Side-chain recognition between a nanobody and an SRCR domain

The target was an SRCR domain-containing protein from Percomorphaceae, possibly a single domain of it: FSCRSSFLVWYLLRAVRLADGDNKCSGRVEVLRHDQWGTVCDHAWDLREADVVCLELGCGLAESALHGAAFGPGKGEIWLRHVQCSGHESSLTRCAVVLQTNSYCTHEDDAGVKCSGETPPLW

The starting binder was a nanobody of 126 residues: QVQLVESGGGLVQAGGSLRLSCAVSGRTSNIYRAGWFRQAPGKEREFVATIHAKVGGTLYADSVKGRFTISRDTAKNMVFLQMNSLKIEDTALYYCAVDPLIAGYSTRDARTYKYWGQGTQVTVSS

The predicted pose of the binder on its target:
Amino acid sequence: FSCRSSFLVWYLLRAVRLADGDNKCSGRVEVLRHDQWGTVCDHAWDLREADVVCLELGCGLAESALHGAAFGPGKGEIWLRHVQCSGHESSLTRCAVVLQTNSYCTHEDDAGVKCSGETPPLW
Amino acid sequence: QVQLVESGGGLVQAGGSLRLSCAVSGRTSNIYRAGWFRQAPGKEREFVATIHAKVGGTLYADSVKGRFTISRDTAKNMVFLQMNSLKIEDTALYYCAVDPLIAGYSTRDARTYKYWGQGTQVTVSS
């Protein structure tokens, strides 16, 4: 029951997932914060952010960065409203959040990705 | 500014192999993705393959999956396209392209890439 065991389990948990896509490597981007899954706003959403998501999930490079809730609107909070990645971060949650003060988003603006494909041996 | 020079094209029999090279010079530290496109006579440029300049992940057009391999040598600022099991329909002018500034929204869109080489001809004969 040590705190060290809790730290190991916590480091293995994924903080990013794809929902409601055609396969494991496509869908609406969702982020875990405060033990609640929420979505990402499509403002400033391009292939750099999409590549970070796709690579983090073992899904190769992004084929498309999708806007306008292309995989349907999500629920809950919109956790990331103006995320900006360099494109080589290890996780979407390590990217900068640059501007939030004038960003209006609803779940009609939920960001999605379509990755190049599943990486068969590593899931 | 970035300059690209392709080489390695030529005449090859169907089923054969070629390796294309792209030498990238100039401000190469800003390169995000590098890719290959091709253009057959009377057709628009079509996407062939792309590679992430730093991470090395790749993406291919369906028509070349399993036959073509894109790779890079970051120390030499080179991008390569190994083409195996060549078909007559692979005949085209092959272009190297890079996107140093803006990644865009779709990998297959040629407008995503800002800098282009002059092309190298690949001709596949029966």

The site comprised the target's helical Leu47, Arg48, Asp51 and Leu55, a strand from Glu63 to Ala65, and loop residues including Asp46, Leu61, Ala62, His67, Gly87 and His88. The nanobody met it with all three binding loops, CDR1, CDR2 and CDR3. Numbering here is sequential along each chain and follows no antibody scheme. All structures and outcomes were computed, and none was measured in an assay. Each trial was made on, and compared with, the best design so far, called the reference.

The first trial put leucine in place of the binder's Asp99, in CDR3, and was predicted to be advantageous. The aspartate had no steady contact with the target, whereas the leucine grazed its Leu47, and the binder's Arg33 now packed against target Leu61. Removing a charge beside a hydrophobic residue may have mattered more than the light contact itself. Leu99 entered the reference.

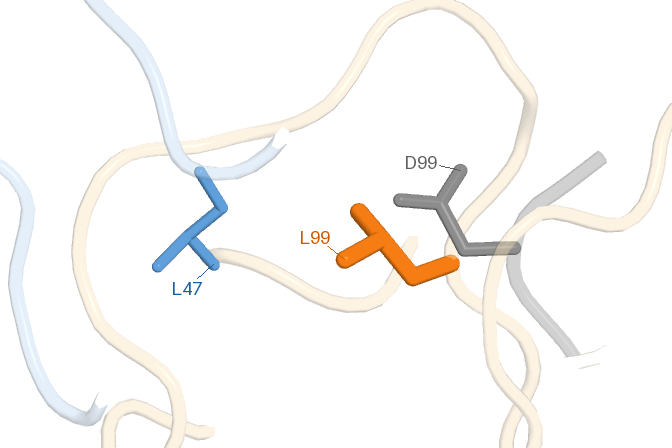
Leucine (new side chain, orange) in place of Asp99 (old side chain, gray), with the target's Leu47 in blue. Only one of the repeated predictions is pictured each time, with dashes for its possible hydrogen bonds; the text follows the consensus of the predictions, so the two can differ.

Leucine in place of Tyr32, in CDR1, was predicted to be severely damaging. The tyrosine had packed against the target's Arg48, Asp51 and Gly87 and hydrogen-bonded to Asp51. Leucine kept Arg48 and Gly87 and reached Leu47, but lost Asp51, while the binder's Val55 left target His88. Hydrophobic packing apparently could not replace a ring that also offered a hydroxyl to the carboxylate.

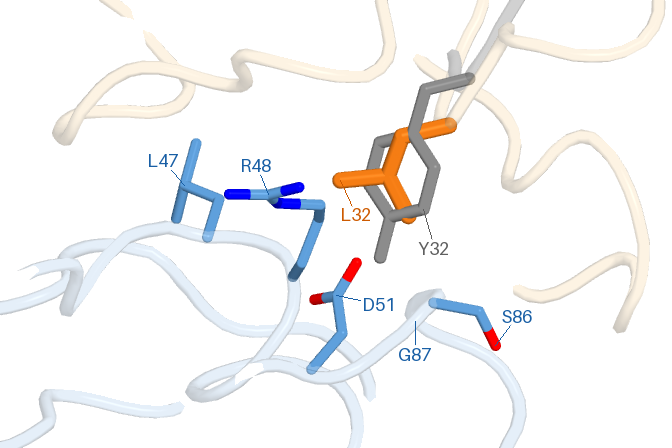
Leucine in place of Tyr32, with target Leu47, Arg48, Asp51, Ser86 and Gly87.

Serine in place of Tyr32, together with aspartate in place of Tyr105 in CDR3, was also predicted to be very harmful. Serine, despite its hydroxyl, was short and only brushed the target's Arg48. Asp105 kept the backbone hydrogen bond to target Ala65 and the contact with His67, but lost the ring's packing on Trp45 and Asp46. Either substitution could have been costly.

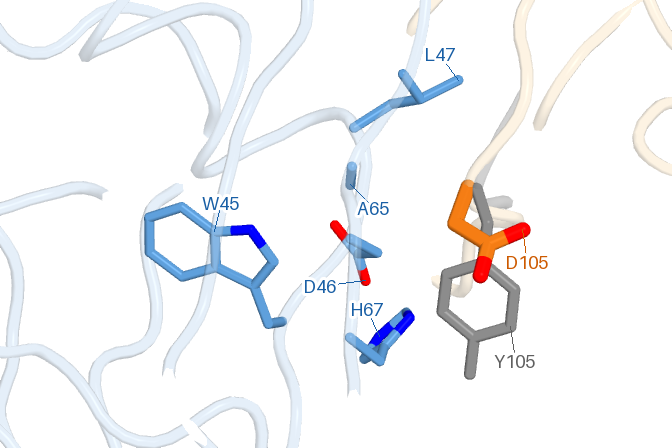
Aspartate in place of Tyr105, with target Trp45, Asp46, Leu47, Ala65 and His67.

The next trial placed asparagine at Ala103 and phenylalanine at Arg108, both in CDR3, a pairing predicted to be helpful. Asparagine hydrogen-bonded to the target's Arg48, where alanine had simply packed, although the binder's Leu101 lost its backbone bond to that arginine. Phenylalanine traded a salt bridge with target Glu63 for packing against it, so that charge pair was evidently dispensable. The credit could not be divided, and both substitutions were carried forward.

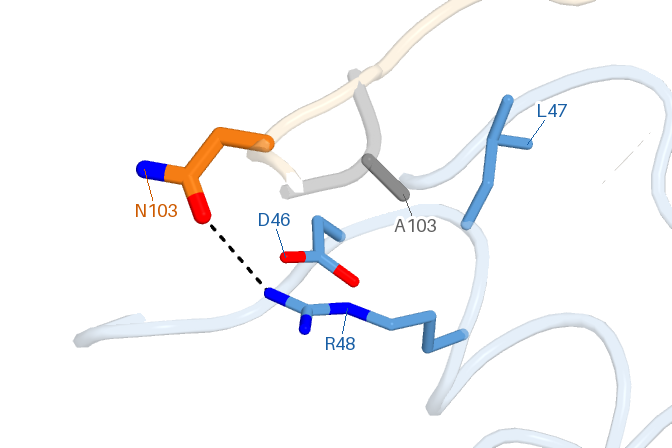
Asparagine in place of Ala103, with target Asp46, Leu47 and Arg48.

Arginine in place of Tyr32, with alanine for Val55 and proline for Thr58 in CDR2, was predicted to be highly damaging. No reliable complex emerged, so the new contacts were unknown. The variant gave up the tyrosine ring and shortened a valine that had rested on the target's own Leu55 and His88. Proline may also have constrained the loop.

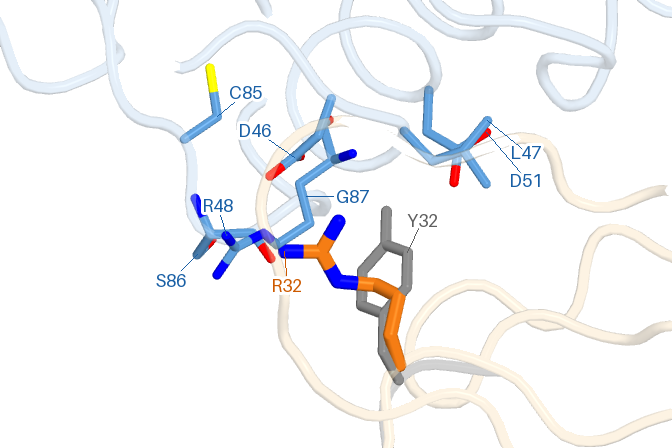
Arginine in place of Tyr32, overlaid on the reference pose, with target Asp46, Leu47, Arg48, Asp51 and Cys85 to Gly87.

Heavy damage was likewise predicted for asparagine in place of Tyr32, histidine in place of Thr58 and threonine in place of Leu59. The binder could not be positioned with confidence. Its Thr58 had been peripheral, but Leu59 had lain against the target's Leu61, Glu63 and Ser116. Shrinking that leucine may have compounded the loss of the tyrosine.

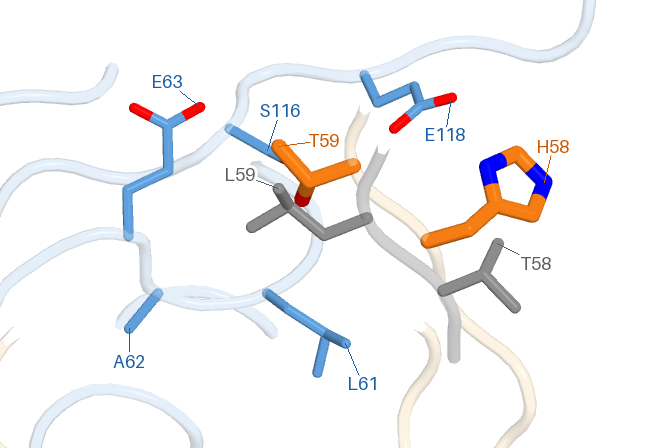
Threonine in place of Leu59 and histidine in place of Thr58, with target Leu61, Ala62, Glu63, Ser116 and Glu118.

Aspartate in place of Ser106, in CDR3, was predicted to be tolerated, with essentially no change. Both residues skimmed the target's Leu47, Glu63 and Ser64, and so light a contact may explain why a negative charge was accepted near a glutamate. The reference kept its serine.

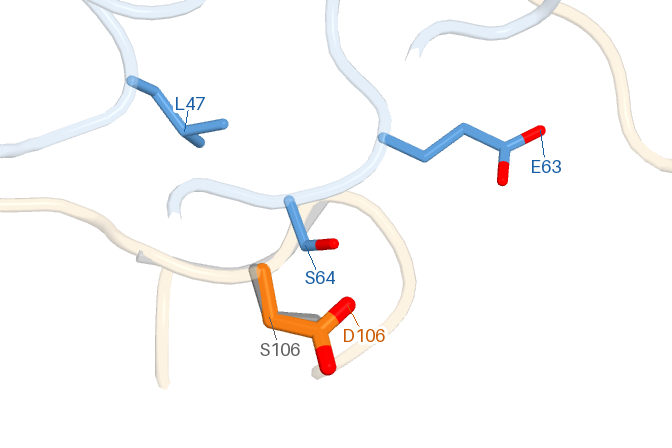
Aspartate in place of Ser106, with target Leu47, Glu63 and Ser64.

A trial combining glutamate in place of Arg33, valine in place of Thr58 and histidine in place of Ser106 was predicted to be very harmful. It yielded no trustworthy pose. Arg33, in CDR1, had formed a salt bridge with the target's Asp51 and a hydrogen bond to the backbone of its Ala62. Glutamate would bring like charges together, a plausible cause, though one not tested alone.

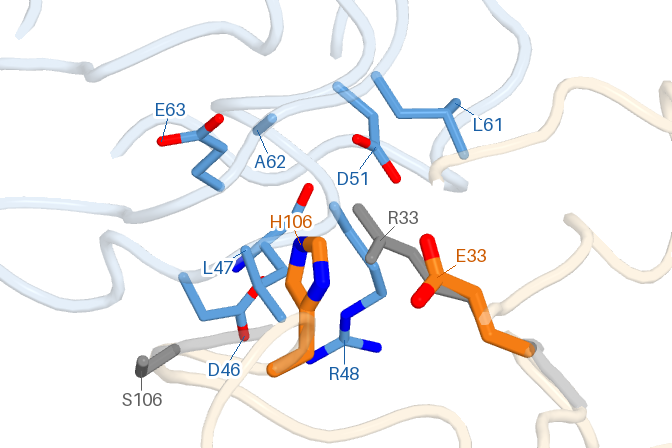
Glutamate in place of Arg33 and histidine in place of Ser106, overlaid on the reference pose, with target Asp46 to Arg48, Asp51 and Leu61 to Glu63.

With leucine in place of Phe108, the prediction was a harmful change. The ring had packed against the target's Glu63, which leucine scarcely reached. This suggested that hydrophobicity alone was insufficient, and that a flat ring better covered the glutamate side chain.

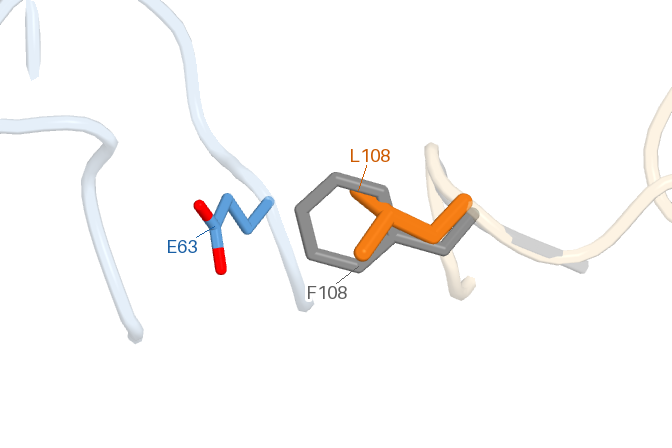
Leucine in place of Phe108, with target Glu63.

Leucine for the binder's Val55, valine for Thr58 and tryptophan for Phe108 were together predicted to be damaging. The leucine kept target His88 but lost target Leu55, the valine stayed peripheral, and tryptophan still packed on Glu63. The binder's Asn103 also lost its bond to Arg48. These modest shifts did not single out a cause.

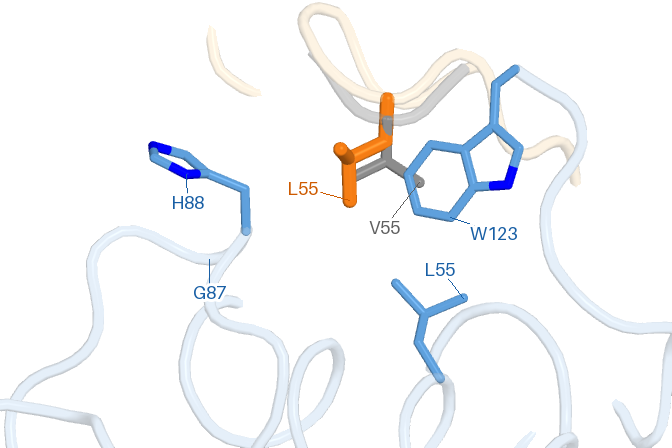
Leucine in place of the binder's Val55, with target Leu55, Gly87, His88 and Trp123.

Within CDR3, phenylalanine in place of Leu99, aspartate in place of Gly104 and arginine in place of Thr107 were predicted to be severely harmful. The modelled arrangement was too uncertain to interpret. In the reference, Gly104 and Thr107 had made backbone-to-backbone hydrogen bonds with the target's Leu47 and Glu63, respectively. Such close approaches may leave little room for larger side chains.

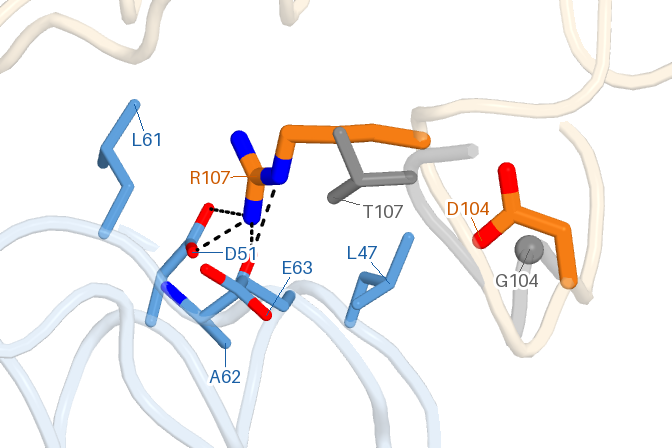
Arginine in place of Thr107 and aspartate in place of Gly104, with target Leu47, Asp51 and Leu61 to Glu63.

Another trial introduced asparagine in place of His52 and alanine in place of Thr58, in CDR2, with arginine in place of Tyr105, and was predicted to be harmful. Asparagine still packed on the target's Leu61, but lost the histidine's contact with Asp51 and its hydrogen bond to the Gly87 backbone. Alanine remained marginal. Arginine kept the backbone bond to target Ala65 and gained a hydrogen bond to His67, but left Asp46. The new bond apparently did not offset the losses.

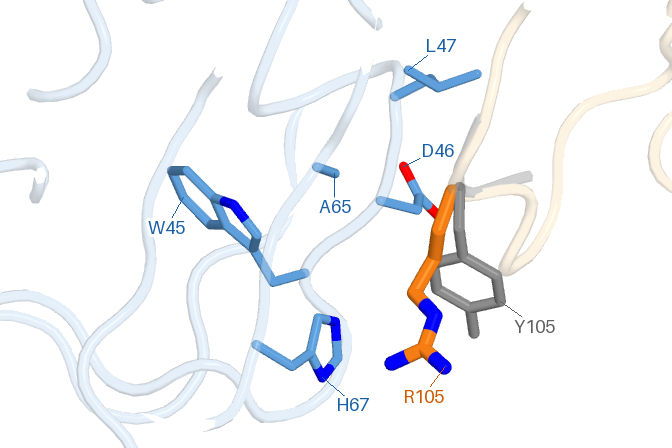
Arginine in place of Tyr105, with target Trp45, Asp46, Leu47, Ala65 and His67.

Threonine in place of Ser106 was predicted to be damaging. It made the same faint contacts with the target's Leu47, Glu63 and Ser64, which therefore did not explain the result. Since aspartate had been tolerated, branching next to the backbone may have suited the loop poorly.

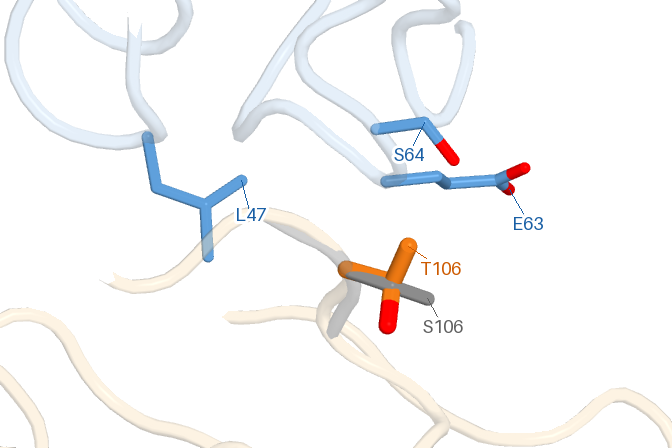
Threonine in place of Ser106, with target Leu47, Glu63 and Ser64.

The prediction for isoleucine in place of Arg33, with tyrosine in place of Leu59, was strongly damaging. Again no dependable complex was found. Isoleucine could supply neither the salt bridge to the target's Asp51 nor the side-chain hydrogen bond to Ala62, and tyrosine may have crowded the surface around its Leu61. The effects could not be separated.

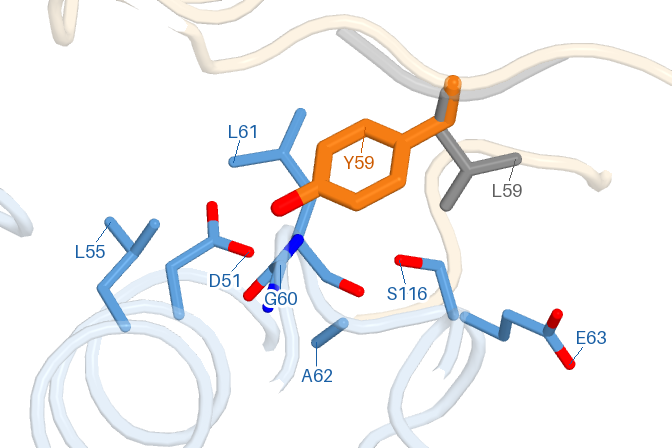
Tyrosine in place of Leu59, overlaid on the reference pose, with target Asp51, Leu55, Gly60 to Glu63 and Ser116.

Leucine in place of the binder's Val55, alanine in place of Gly57 and aspartate in place of Ser106 were predicted to be advantageous. Alanine, in CDR2, packed on the target's Leu61, which glycine had only grazed. The leucine rested on target His88, the aspartate stayed peripheral, and the binder's Asn103 lost its bond to Arg48. Because Asp106 had been neutral alone and this leucine had appeared in a poorer variant, the added methyl group was an attractive but unproven explanation. All three substitutions joined the reference.

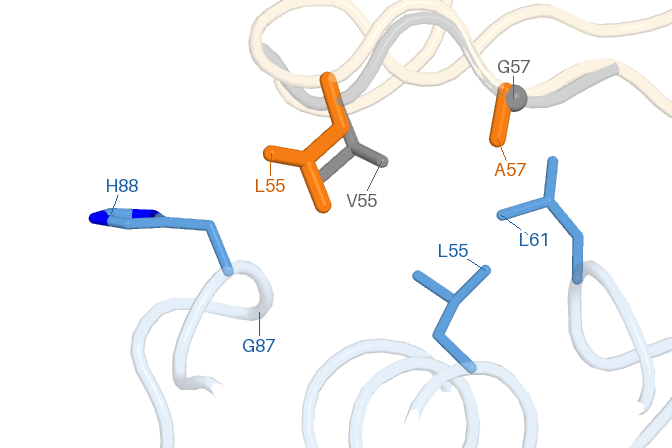
Leucine in place of the binder's Val55 and alanine in place of Gly57, with target Leu55, Leu61, Gly87 and His88.

Isoleucine in place of the binder's Leu55, with leucine in place of Thr107, was predicted to be highly damaging. Isoleucine preserved the packing on target His88. Leu107 kept the backbone pairing and packing with Glu63, but lost threonine's further hydrogen bonds to the target backbone at Ala62 and Glu63, and the binder's Leu59 parted from Glu63. The missing hydroxyl seemed the likelier cause.

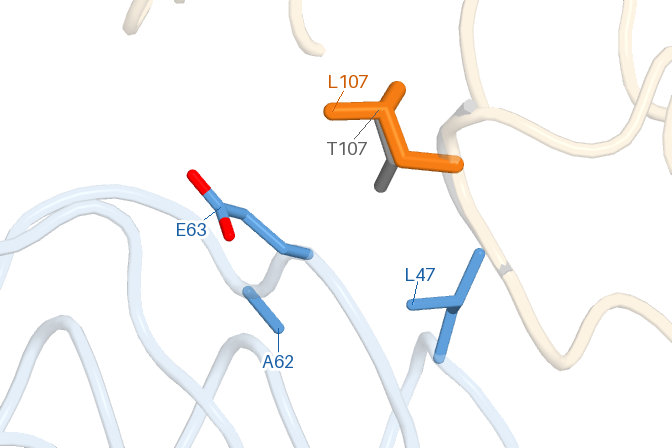
Leucine in place of Thr107, with target Leu47, Ala62 and Glu63.

The best design overall carried Leu55, Ala57, Leu99, Asn103, Asp106 and Phe108. Its interface was modelled with confidence, and it was predicted to be greatly improved over the start: QVQLVESGGGLVQAGGSLRLSCAVSGRTSNIYRAGWFRQAPGKEREFVATIHAKLGATLYADSVKGRFTISRDTAKNMVFLQMNSLKIEDTALYYCAVLPLINGYDTFDARTYKYWGQGTQVTVSS

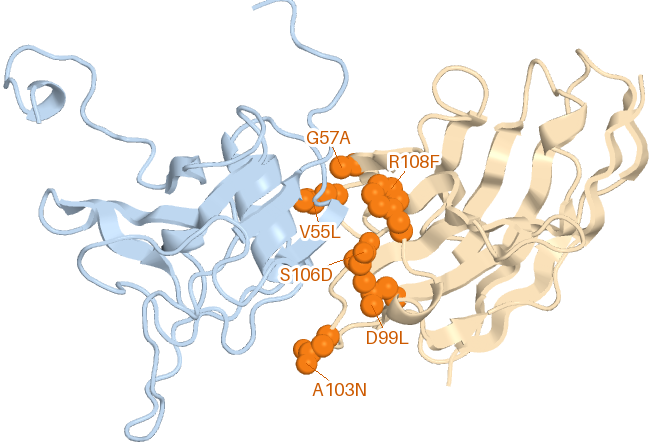
The final complex, with the target pale blue, the binder pale orange and the side chains that differ from the start as orange spheres.

Against this target, the predictions favored keeping the binder's polar anchors: Tyr32 and Arg33 at the target's Asp51, His52 at the Gly87 backbone, and the Thr107 hydroxyl at the backbone of Ala62 and Glu63. They also favored retaining Gly104 and Tyr105, whose backbones paired with the target's Leu47 and Ala65. Of these residues, only Tyr32 was tested alone. Around that core, the preferred binder offered nonpolar side chains: Ala57 and Leu59 on target Leu61, leucine at 55 on His88, leucine at 99 near Leu47, and phenylalanine at 108 across Glu63. Asn103 was retained, though its hydrogen bond did not persist, and position 106 accepted serine or aspartate. The predictions argued against replacing Tyr32, placing threonine at 106 or leucine at 108 and, on the evidence of combined substitutions, removing the positive charge at 33 or putting bulkier residues at 104 and 107.